User: The target is 7,8-dihydroneopterin aldolase from Cyanobacteriota.

Target sequence: MTHKVYSRIILLTIITIEPRFCLNISIQAITEMDFIEVSGIRCYGYTGYLPEEQVLGQWFEVDLILGVDLKDAGISDNLDDTSDYRQAIAIVKNHIKTTKVALIEKLTEMIAQEILSLPNVNHVRIRLTKLAPPIPDFPGNITIDITRKKD

Starting binder: LQEELDSYARLVDILEEKVEEHRRAFEAGRPDLKEVQNYHYVGQARFRNFKRDIPPSPRAERINRRFEKVLRKWAELVEELEAVFRALGL

Backbone model:
């Protein structure tokens, strides 16, 4: 929706409910970027808050949205011009299999930072789901959803 | 599917090993009530996911029976430890 609201002025004098000014800048930056969505990565890992979870392990499910530039591959039909989402999948699987920390927030952050080290990836959104949370009377899942970008 | 069945079979192996380990520790006068409670609790959560996610097959049925058996052993151990800790005021 809204496109131009001068919340900087409003911020200085402020009694406003129009924070759109910074959003417009952020939205424009995002709409200038292409994305690859990778969904349904399932991997068994040992991250968990309880030490017993770390011994037993559990299945994790990960979805990625990678911010890339697809123009060169779309024009050239050259495999060398495409983004390497296979490396991102491998990074996810390796971290889930080998990292043993208490907090899934930490695991997710570690994955995001390594994905951003890939040369053609400037932005990543990661949704990491813990499929078997040991919470009483809770049959659902817990998902960590973070977005990070290259500085 | 086979990797998932393998993971649950391995998980049940661990639950079987750990329950016997903790029963021996209890009999030797060194029980850990919290750890026993946690293993039982996490094991129950994993069994619920197994039943939800794994379709029927002869291998799945064998894993299911092992799960049921080992979780009964954990439940019994939890009850025994809780009774002892309650009697000792711990």
């Amino acid at each position: 929706m809204t496109h131009k609201v001068y919340s900087r002025i409003i911020l200085l004098t402020i009694i406003t409910i129009e924070p759109r000014f910074c959003l417009n800048i952020s939205i424009q930056a995002i709409t200038e970027m292409d994305f690859i969505e990778v969904s349904g990565i399932r991997c068994y890992g040992y991250t968990g808050y309880l030490p017993e979870e770390q011994v037993l392990g559990q299945w994790f499910e990960v979805d990625l949205i990678l911010g890339v530039d697809l123009k060169d591959a779309g024009i050239s039909d050259n495999l060398d011009d495409t983004s390497d989402y296979r490396q991102a999948i491998a990074i996810v699987k390796n971290h889930i299999k080998t990292t043993k920390v208490a907090l899934i927030e930490k695991l997710t952050e570690m994955i995001a930072q390594e994905i951003l080290s890939l040369p053609n990836v400037n932005h990543v959104r990661i949704r990491l789901t813990k499929l078997a949370p040991p919470i009483p009377d809770f049959p659902g899942n817990i998902t960590i959803d973070i977005t990070r970008k290259k500085d | 599917l086979q990797e998932e069945l393998d993971s649950y079979a391995r998980l049940v192996d661990i639950l079987e090993e750990k329950v016997e380990e903790h029963r021996r520790a209890f009999e030797a006068g060194r029980p850990d009530l919290k750890e026993v409670q946690n293993y039982h609790y996490v094991g129950q959560a994993r069994f619920r996911n197994f039943k939800r996610d794994i379709p029927p097959s002869p291998r799945a049925e064998r894993i299911n029976r092992r799960f049921e058996k080992v979780l009964r052993k954990w439940a019994e151990l939890v009850e025994e430890l809780e009774a002892v800790f309650r009697a000792l005021g711990l």

Advisor: Every structure and binding effect discussed here is predicted by computation, not measured.

User: In the first round, do E35S and Y41L together weaken or strengthen the binder's grip?

Advisor: They strengthen the predicted grip, and this variant becomes the parent sequence, the best design so far. On the binder's second helix, Glu35 sits close to the target's Glu52, another negative charge, whereas Ser35 hydrogen bonds to it. Leu41 keeps the packing on target Pro134 and Pro136 but loses the tyrosine's hydrogen bonds to the backbone of Pro134 and Ile135. Relief of charge repulsion is a plausible explanation, though neither substitution is tested alone.

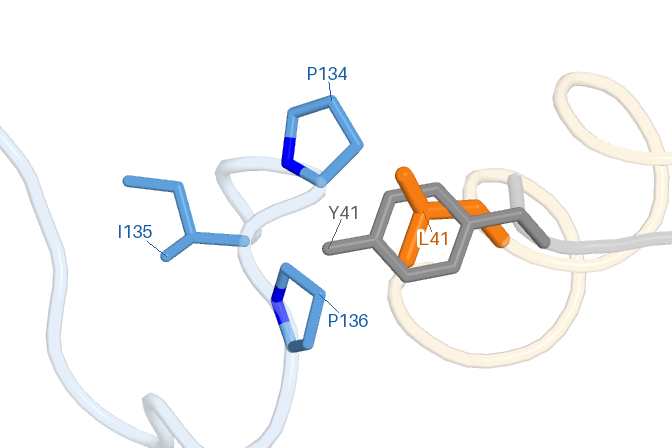
Y41L beside target Pro134, Ile135 and Pro136, with the old side chain gray, the new one orange and target residues blue. Here and below, any dashes link polar atoms that lie close in one sampled model; the text follows the consensus of the predictions, so the two can differ.

User: Is the variant with L41F and R46K predicted to be the better binder?

Advisor: No, it is predicted to be worse, so the parent sequence stays. Phe41 reaches further than leucine, adding target Leu50 and Ile135. Lys46, also on the second helix, keeps arginine's hydrogen bonds to the backbone of target Gly57 and Ala132, but rests against Ala132 instead of Gln58. Binder Val42 loses contact with target Glu53, so the pair may disturb the neighboring fit.

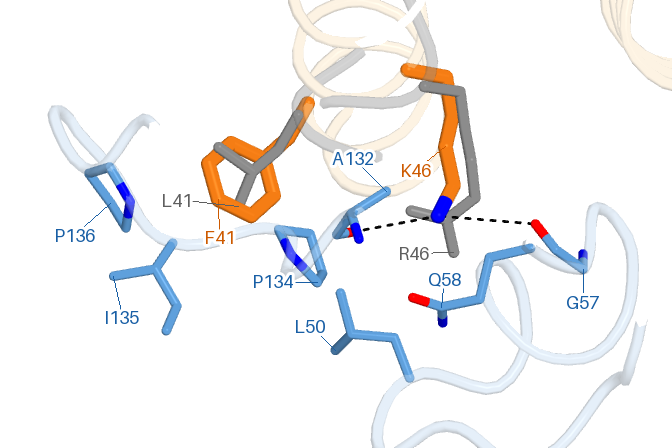
L41F and R46K among target Leu50, Gly57, Gln58, Ala132 and Pro134 to Pro136.

User: What would you expect from K18E with R48F?

Advisor: Expect weaker binding, so neither is kept. Position 18, on the binder's first helix, only grazes target Val55 as either lysine or glutamate. Arg48, on the second helix, skims the target loop at Pro133, Ile135, Phe138 and Pro139, while Phe48 settles against Pro139. Both substitutions remove a positive charge, but the contacts offer no clear cause for the decline.

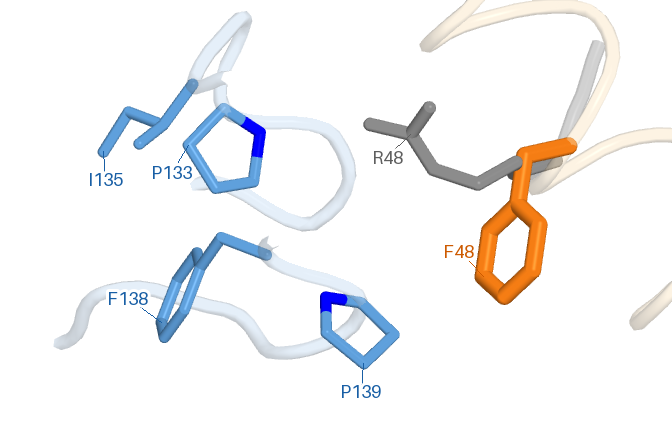
R48F beside target Pro133, Ile135, Phe138 and Pro139.

User: Do K18L and R48Y make the association less stable?

Advisor: Yes, it is predicted to be far less stable, and the pair is dropped. The parent's Lys18 and Arg48 touch the target only lightly, yet this variant cannot be placed on it with any confidence. That leaves no reliable new contacts to interpret and no way to divide the blame.

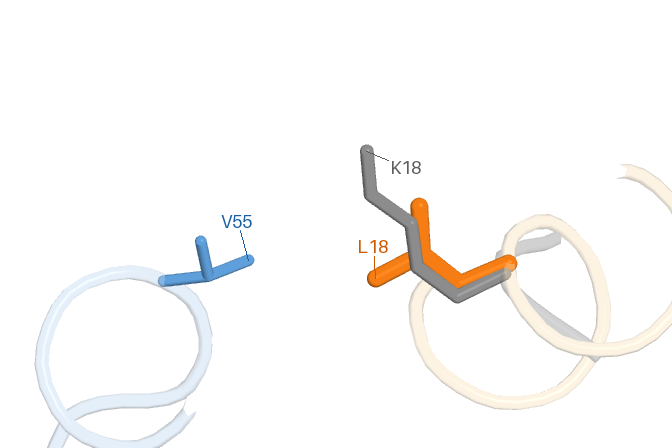
K18L near target Val55, with the variant overlaid on the parent's pose.

User: Is it true that E3V would leave binding unaffected?

Advisor: Yes, predicted binding is essentially unaffected, and the parent sequence keeps Glu3. Near the start of the first helix, glutamate and valine both lie against target Trp59. This suggests that the contact needs only some side-chain surface to meet the ring, with little role for the charge.

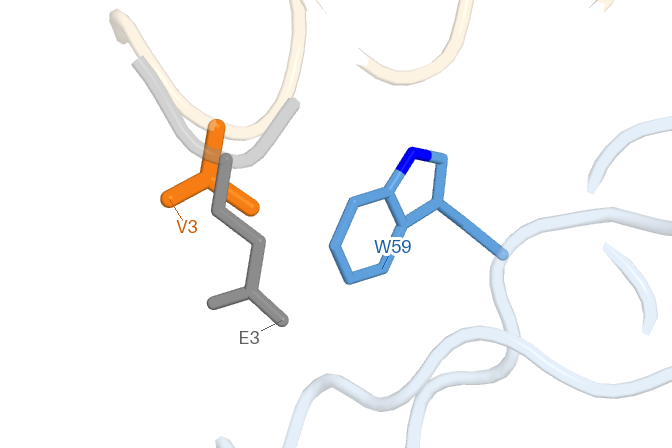
E3V beside target Trp59.

User: Does L15N loosen or tighten the grip?

Advisor: Neither, the modelled grip is essentially unchanged, and Leu15 stays. This first-helix leucine packs against target Leu56, which the polar asparagine scarcely reaches. Binder Tyr39 also loses its contact with target Val55. Both contacts therefore seem to be minor contributors.

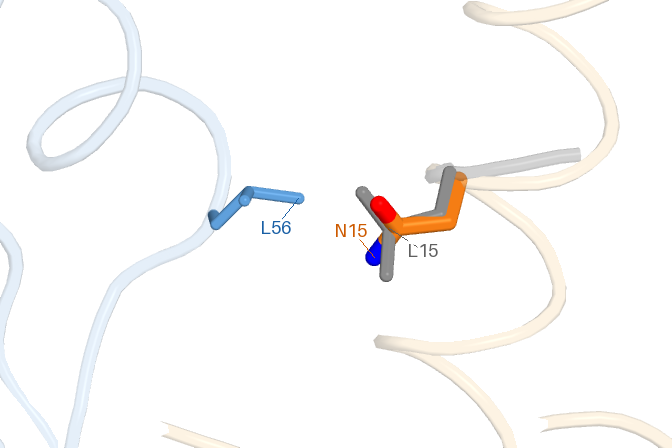
L15N beside target Leu56.

User: Is the R46T variant predicted to bind better?

Advisor: Yes, it is predicted to be better, and it becomes the parent sequence. Arg46 hydrogen bonds to the backbone of target Gly57 and Ala132 and leans on Gln58. The much shorter threonine hardly meets the target, and binder Asn49 also loses its packing on target Ala132. Lost contacts do not explain a gain. Possibly, confining a long, charged side chain here and stripping away its water costs more than its hydrogen bonds repay.

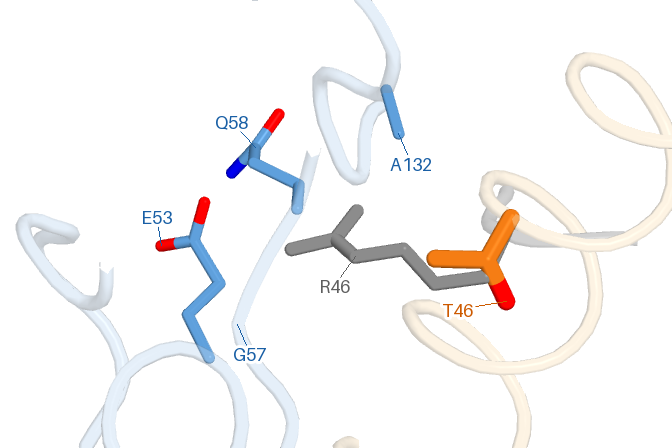
R46T with target Glu53, Gly57, Gln58 and Ala132.

User: What would you expect if N49Y and D53T were applied in the next round?

Advisor: Expect stronger binding, and both second-helix substitutions enter the parent sequence. Asn49 touches target Leu131, whereas Tyr49 covers Leu131 and Ala132 and hydrogen bonds to target Arg42. Asp53 only brushes that arginine, and Thr53 has no lasting contact. Elsewhere, binder Tyr8 and Ala45 lose their packing on target Trp59 and Ala132 respectively, and binder Arg52 loses its hydrogen bond to the Leu131 backbone. The larger side chain at 49 may outweigh those losses, but D53T could also contribute.

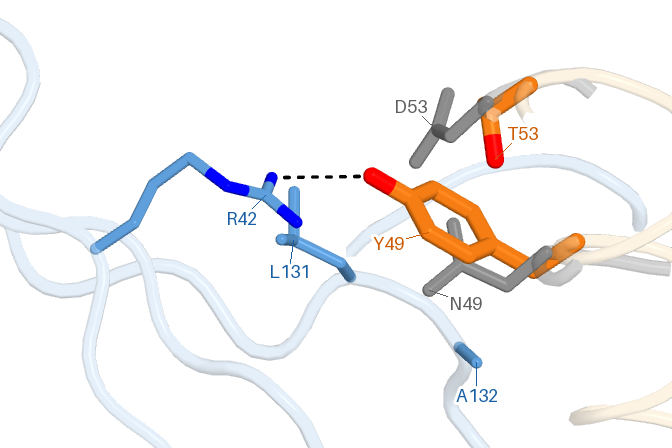
N49Y and D53T with target Arg42, Leu131 and Ala132.

User: Do I14Y and R48V destabilize the complex?

Advisor: Yes, the computed association is far less stable, so the parent sequence stands. On the first helix, Tyr14 adds target Val55 to the Leu56 contact that isoleucine makes. In the current parent, Arg48 hydrogen bonds to the backbone of target Phe138 and lies against Pro139, and valine does neither. Binder Glu3 also leaves target Trp59, while binder Ser7 loses its hydrogen bond to Trp59 and its packing on target Tyr44. Losing the arginine's hold on the loop could be responsible, as could a bulky tyrosine displacing the first helix.

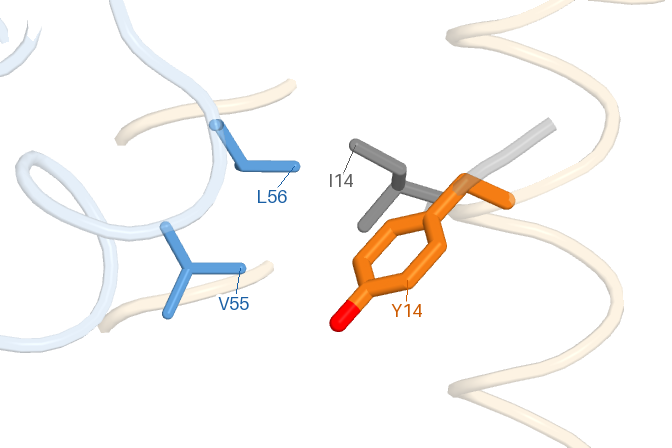
I14Y beside target Val55 and Leu56.

User: Would Y49L leave binding as it is?

Advisor: Yes, essentially so in the prediction, and Tyr49 is retained. Leucine gives up the hydrogen bond to target Arg42 but still covers Leu131 and Ala132, and binder Ala45 regains contact with Ala132. The hydrogen bond thus looks dispensable, with nonpolar packing apparently enough here.

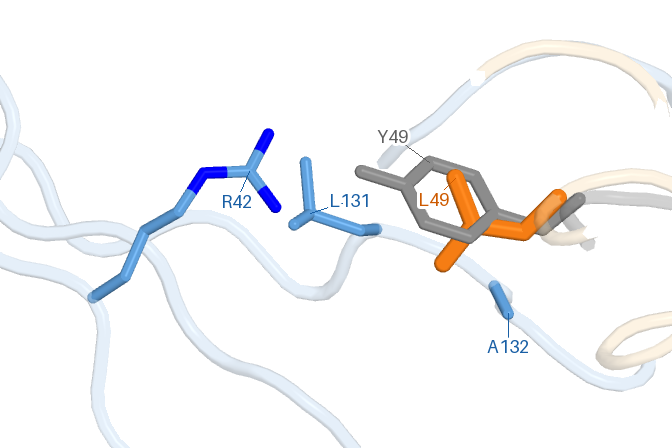
Y49L with target Arg42, Leu131 and Ala132.

User: Does L11M weaken or strengthen the hold on the target?

Advisor: Neither, the predicted hold is about the same, so Leu11 remains. Both side chains reach from the first helix to target Leu56. Methionine is similarly sized and nonpolar, which probably lets it do the same job.

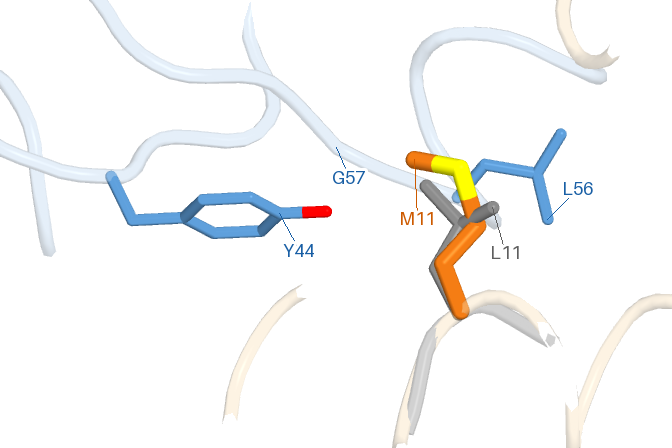
L11M with target Tyr44, Leu56 and Gly57.

User: Is a variant combining S7P and Y49L the better binder?

Advisor: No, it is predicted to be comparable and is not carried forward. Pro7 keeps serine's packing on target Tyr44 and Trp59 but lacks its hydrogen bond to Trp59. Leu49 again loses the bond to target Arg42, and now touches Trp59 as well as Leu131 and Ala132. Binder Tyr8 gains contact with Trp59 as binder Glu3 loses it, and binder Ala45 meets target Ala132. Proline often disrupts helices, but the rearranged packing may compensate.

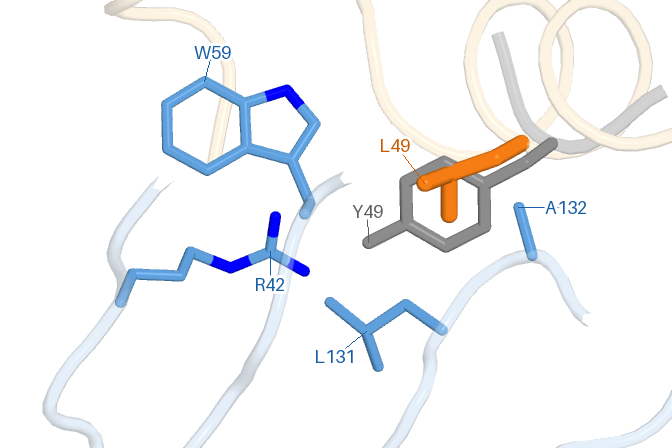
Y49L with target Arg42, Trp59, Leu131 and Ala132.

User: What should I expect from E3H together with L41P?

Advisor: Expect much weaker binding, so both are discarded. His3 loses the contact that glutamate makes with target Trp59, and Pro41 keeps target Pro136 but loses Pro134. Binder Glu4 loses its salt bridge to target Arg42 and its packing on Trp59, and binder Ser7 leaves target Tyr44. New contacts from binder Val42, Ala45 and Thr46 to target Glu52, Ala132 and Leu56 do not make up for this. Proline, lacking a backbone hydrogen bond donor, may distort the second helix and shift the binder, though its effect is not separated from the histidine's.

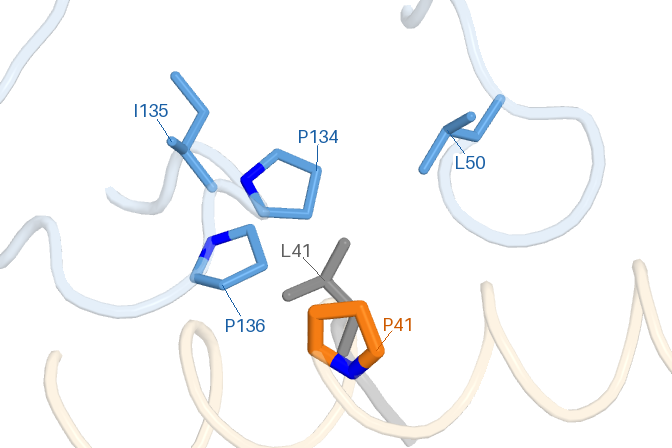
L41P with target Leu50, Pro134, Ile135 and Pro136.

User: Do L11V and N38S make the association less stable?

Advisor: No, modelled stability is about the same, and the parent sequence is unchanged. Val11 only skims target Tyr44 and Leu56, where leucine rests against Leu56. On the second helix, Ser38 still touches target Glu52 but loses asparagine's hydrogen bond to it and the contact with Leu50. Both binder positions appear to tolerate shorter side chains.

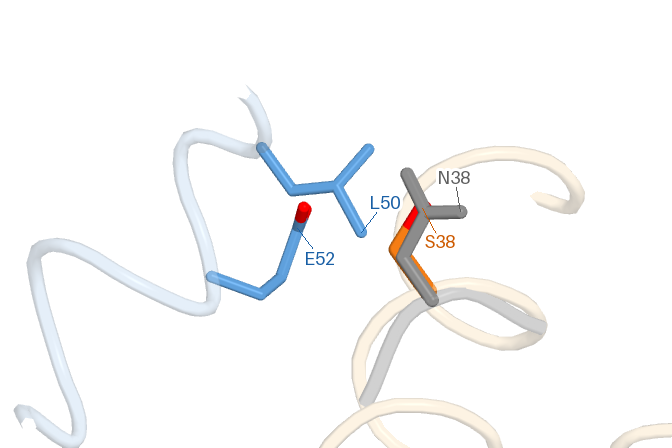
N38S beside target Leu50 and Glu52.

User: Is it true that L11F makes no difference to binding?

Advisor: Yes, essentially none is predicted, and Leu11 stays. Phenylalanine meets target Leu56 just as leucine does. There seems to be room for a ring, but it finds no additional partner.

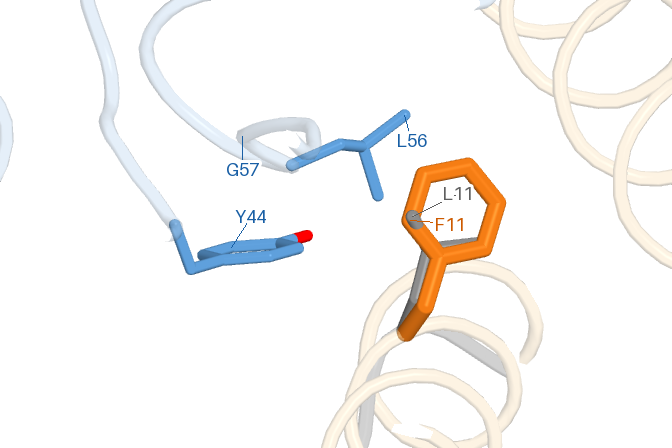
L11F with target Tyr44, Leu56 and Gly57.

User: Does L11M paired with N38R weaken or strengthen the grip?

Advisor: Neither, the computed grip is essentially unchanged, so the pair is not adopted. Met11 preserves the contact with target Leu56. Arg38 lies against target Leu50 and Glu52 without asparagine's hydrogen bond, and no salt bridge appears despite the opposite charges.

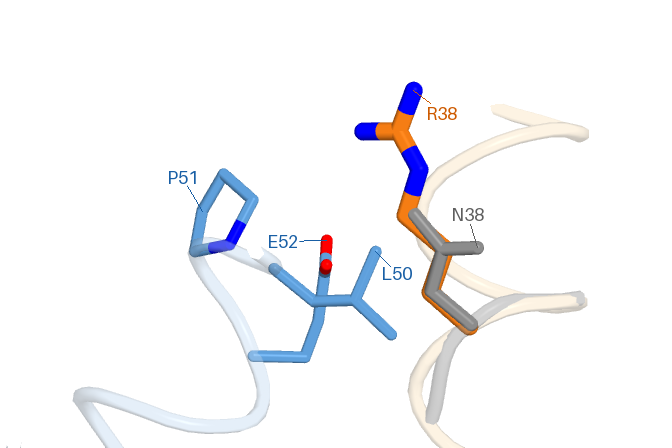
N38R with target Leu50, Pro51 and Glu52.

User: Is the variant with E4I and A45I predicted to be the better binder?

Advisor: No, it is predicted to be worse, and the parent sequence is kept. Ile4, on the first helix, still touches target Trp59 but cannot form glutamate's salt bridge with target Arg42. Ile45, on the second, presses on target Ala132 and Pro134, which alanine only grazes. Binder Tyr8 gains target Trp59, while binder Val42 loses target Glu53. The missing salt bridge is a plausible cause, but so is crowding at position 45.

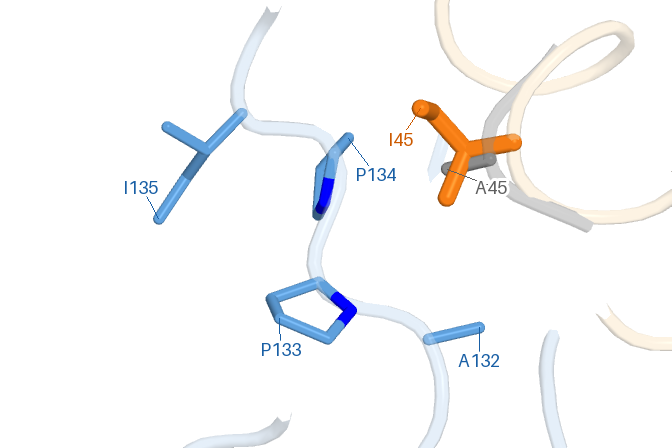
A45I beside target Ala132, Pro133, Pro134 and Ile135.

User: Which design is best overall, and what does this target want from a binder?

Advisor: The best is the parent sequence from round eight, carrying E35S, Y41L, R46T, N49Y and D53T. It is predicted to bind far better than the start, with a confidently modelled interface.

Final binder: LQEELDSYARLVDILEEKVEEHRRAFEAGRPDLKSVQNYHLVGQATFRYFKRTIPPSPRAERINRRFEKVLRKWAELVEELEAVFRALGL

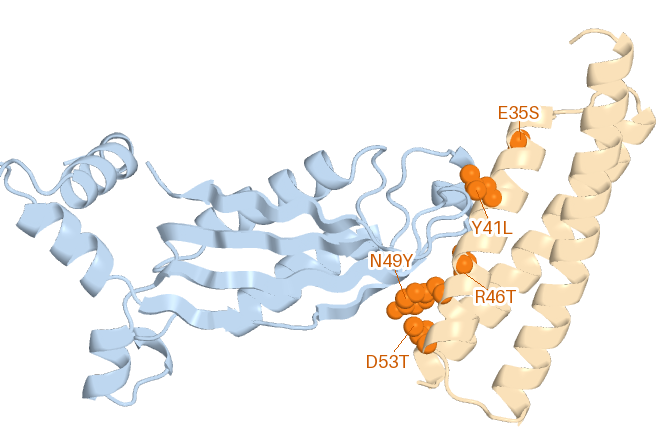
The whole final complex, with the target pale blue, the binder pale orange and side chains that differ from the start as orange spheres.

The predictions favor a first helix that lies across the target's strands, with binder Glu4 pairing with target Arg42 and a small residue at 7 against target Tyr44 and Trp59. Binder Leu11, Ile14, Leu15, Tyr39 and Val42 surround target Leu56. Position 11 accepts nonpolar side chains of several sizes, 15 tolerates asparagine, and 39 and 42 remain untested.

On the second helix, they favor neutral Ser35 near target Glu52 together with Leu41 against the target's prolines, and short threonine over arginine at 46. Position 38 accepts several polar residues, and either tyrosine or leucine at 49 can cover target Leu131 and Ala132. Binder Arg48, which reaches the target's Phe138 backbone, looks worth keeping, since every variant replacing it fares worse, though always with a second substitution.

The predictions also argue against proline or phenylalanine at binder position 41, extra bulk at 14 or 45, and removing the charge at 4, with the same caution that each comes from a paired change. Added contact alone does not reliably improve predicted binding to this target.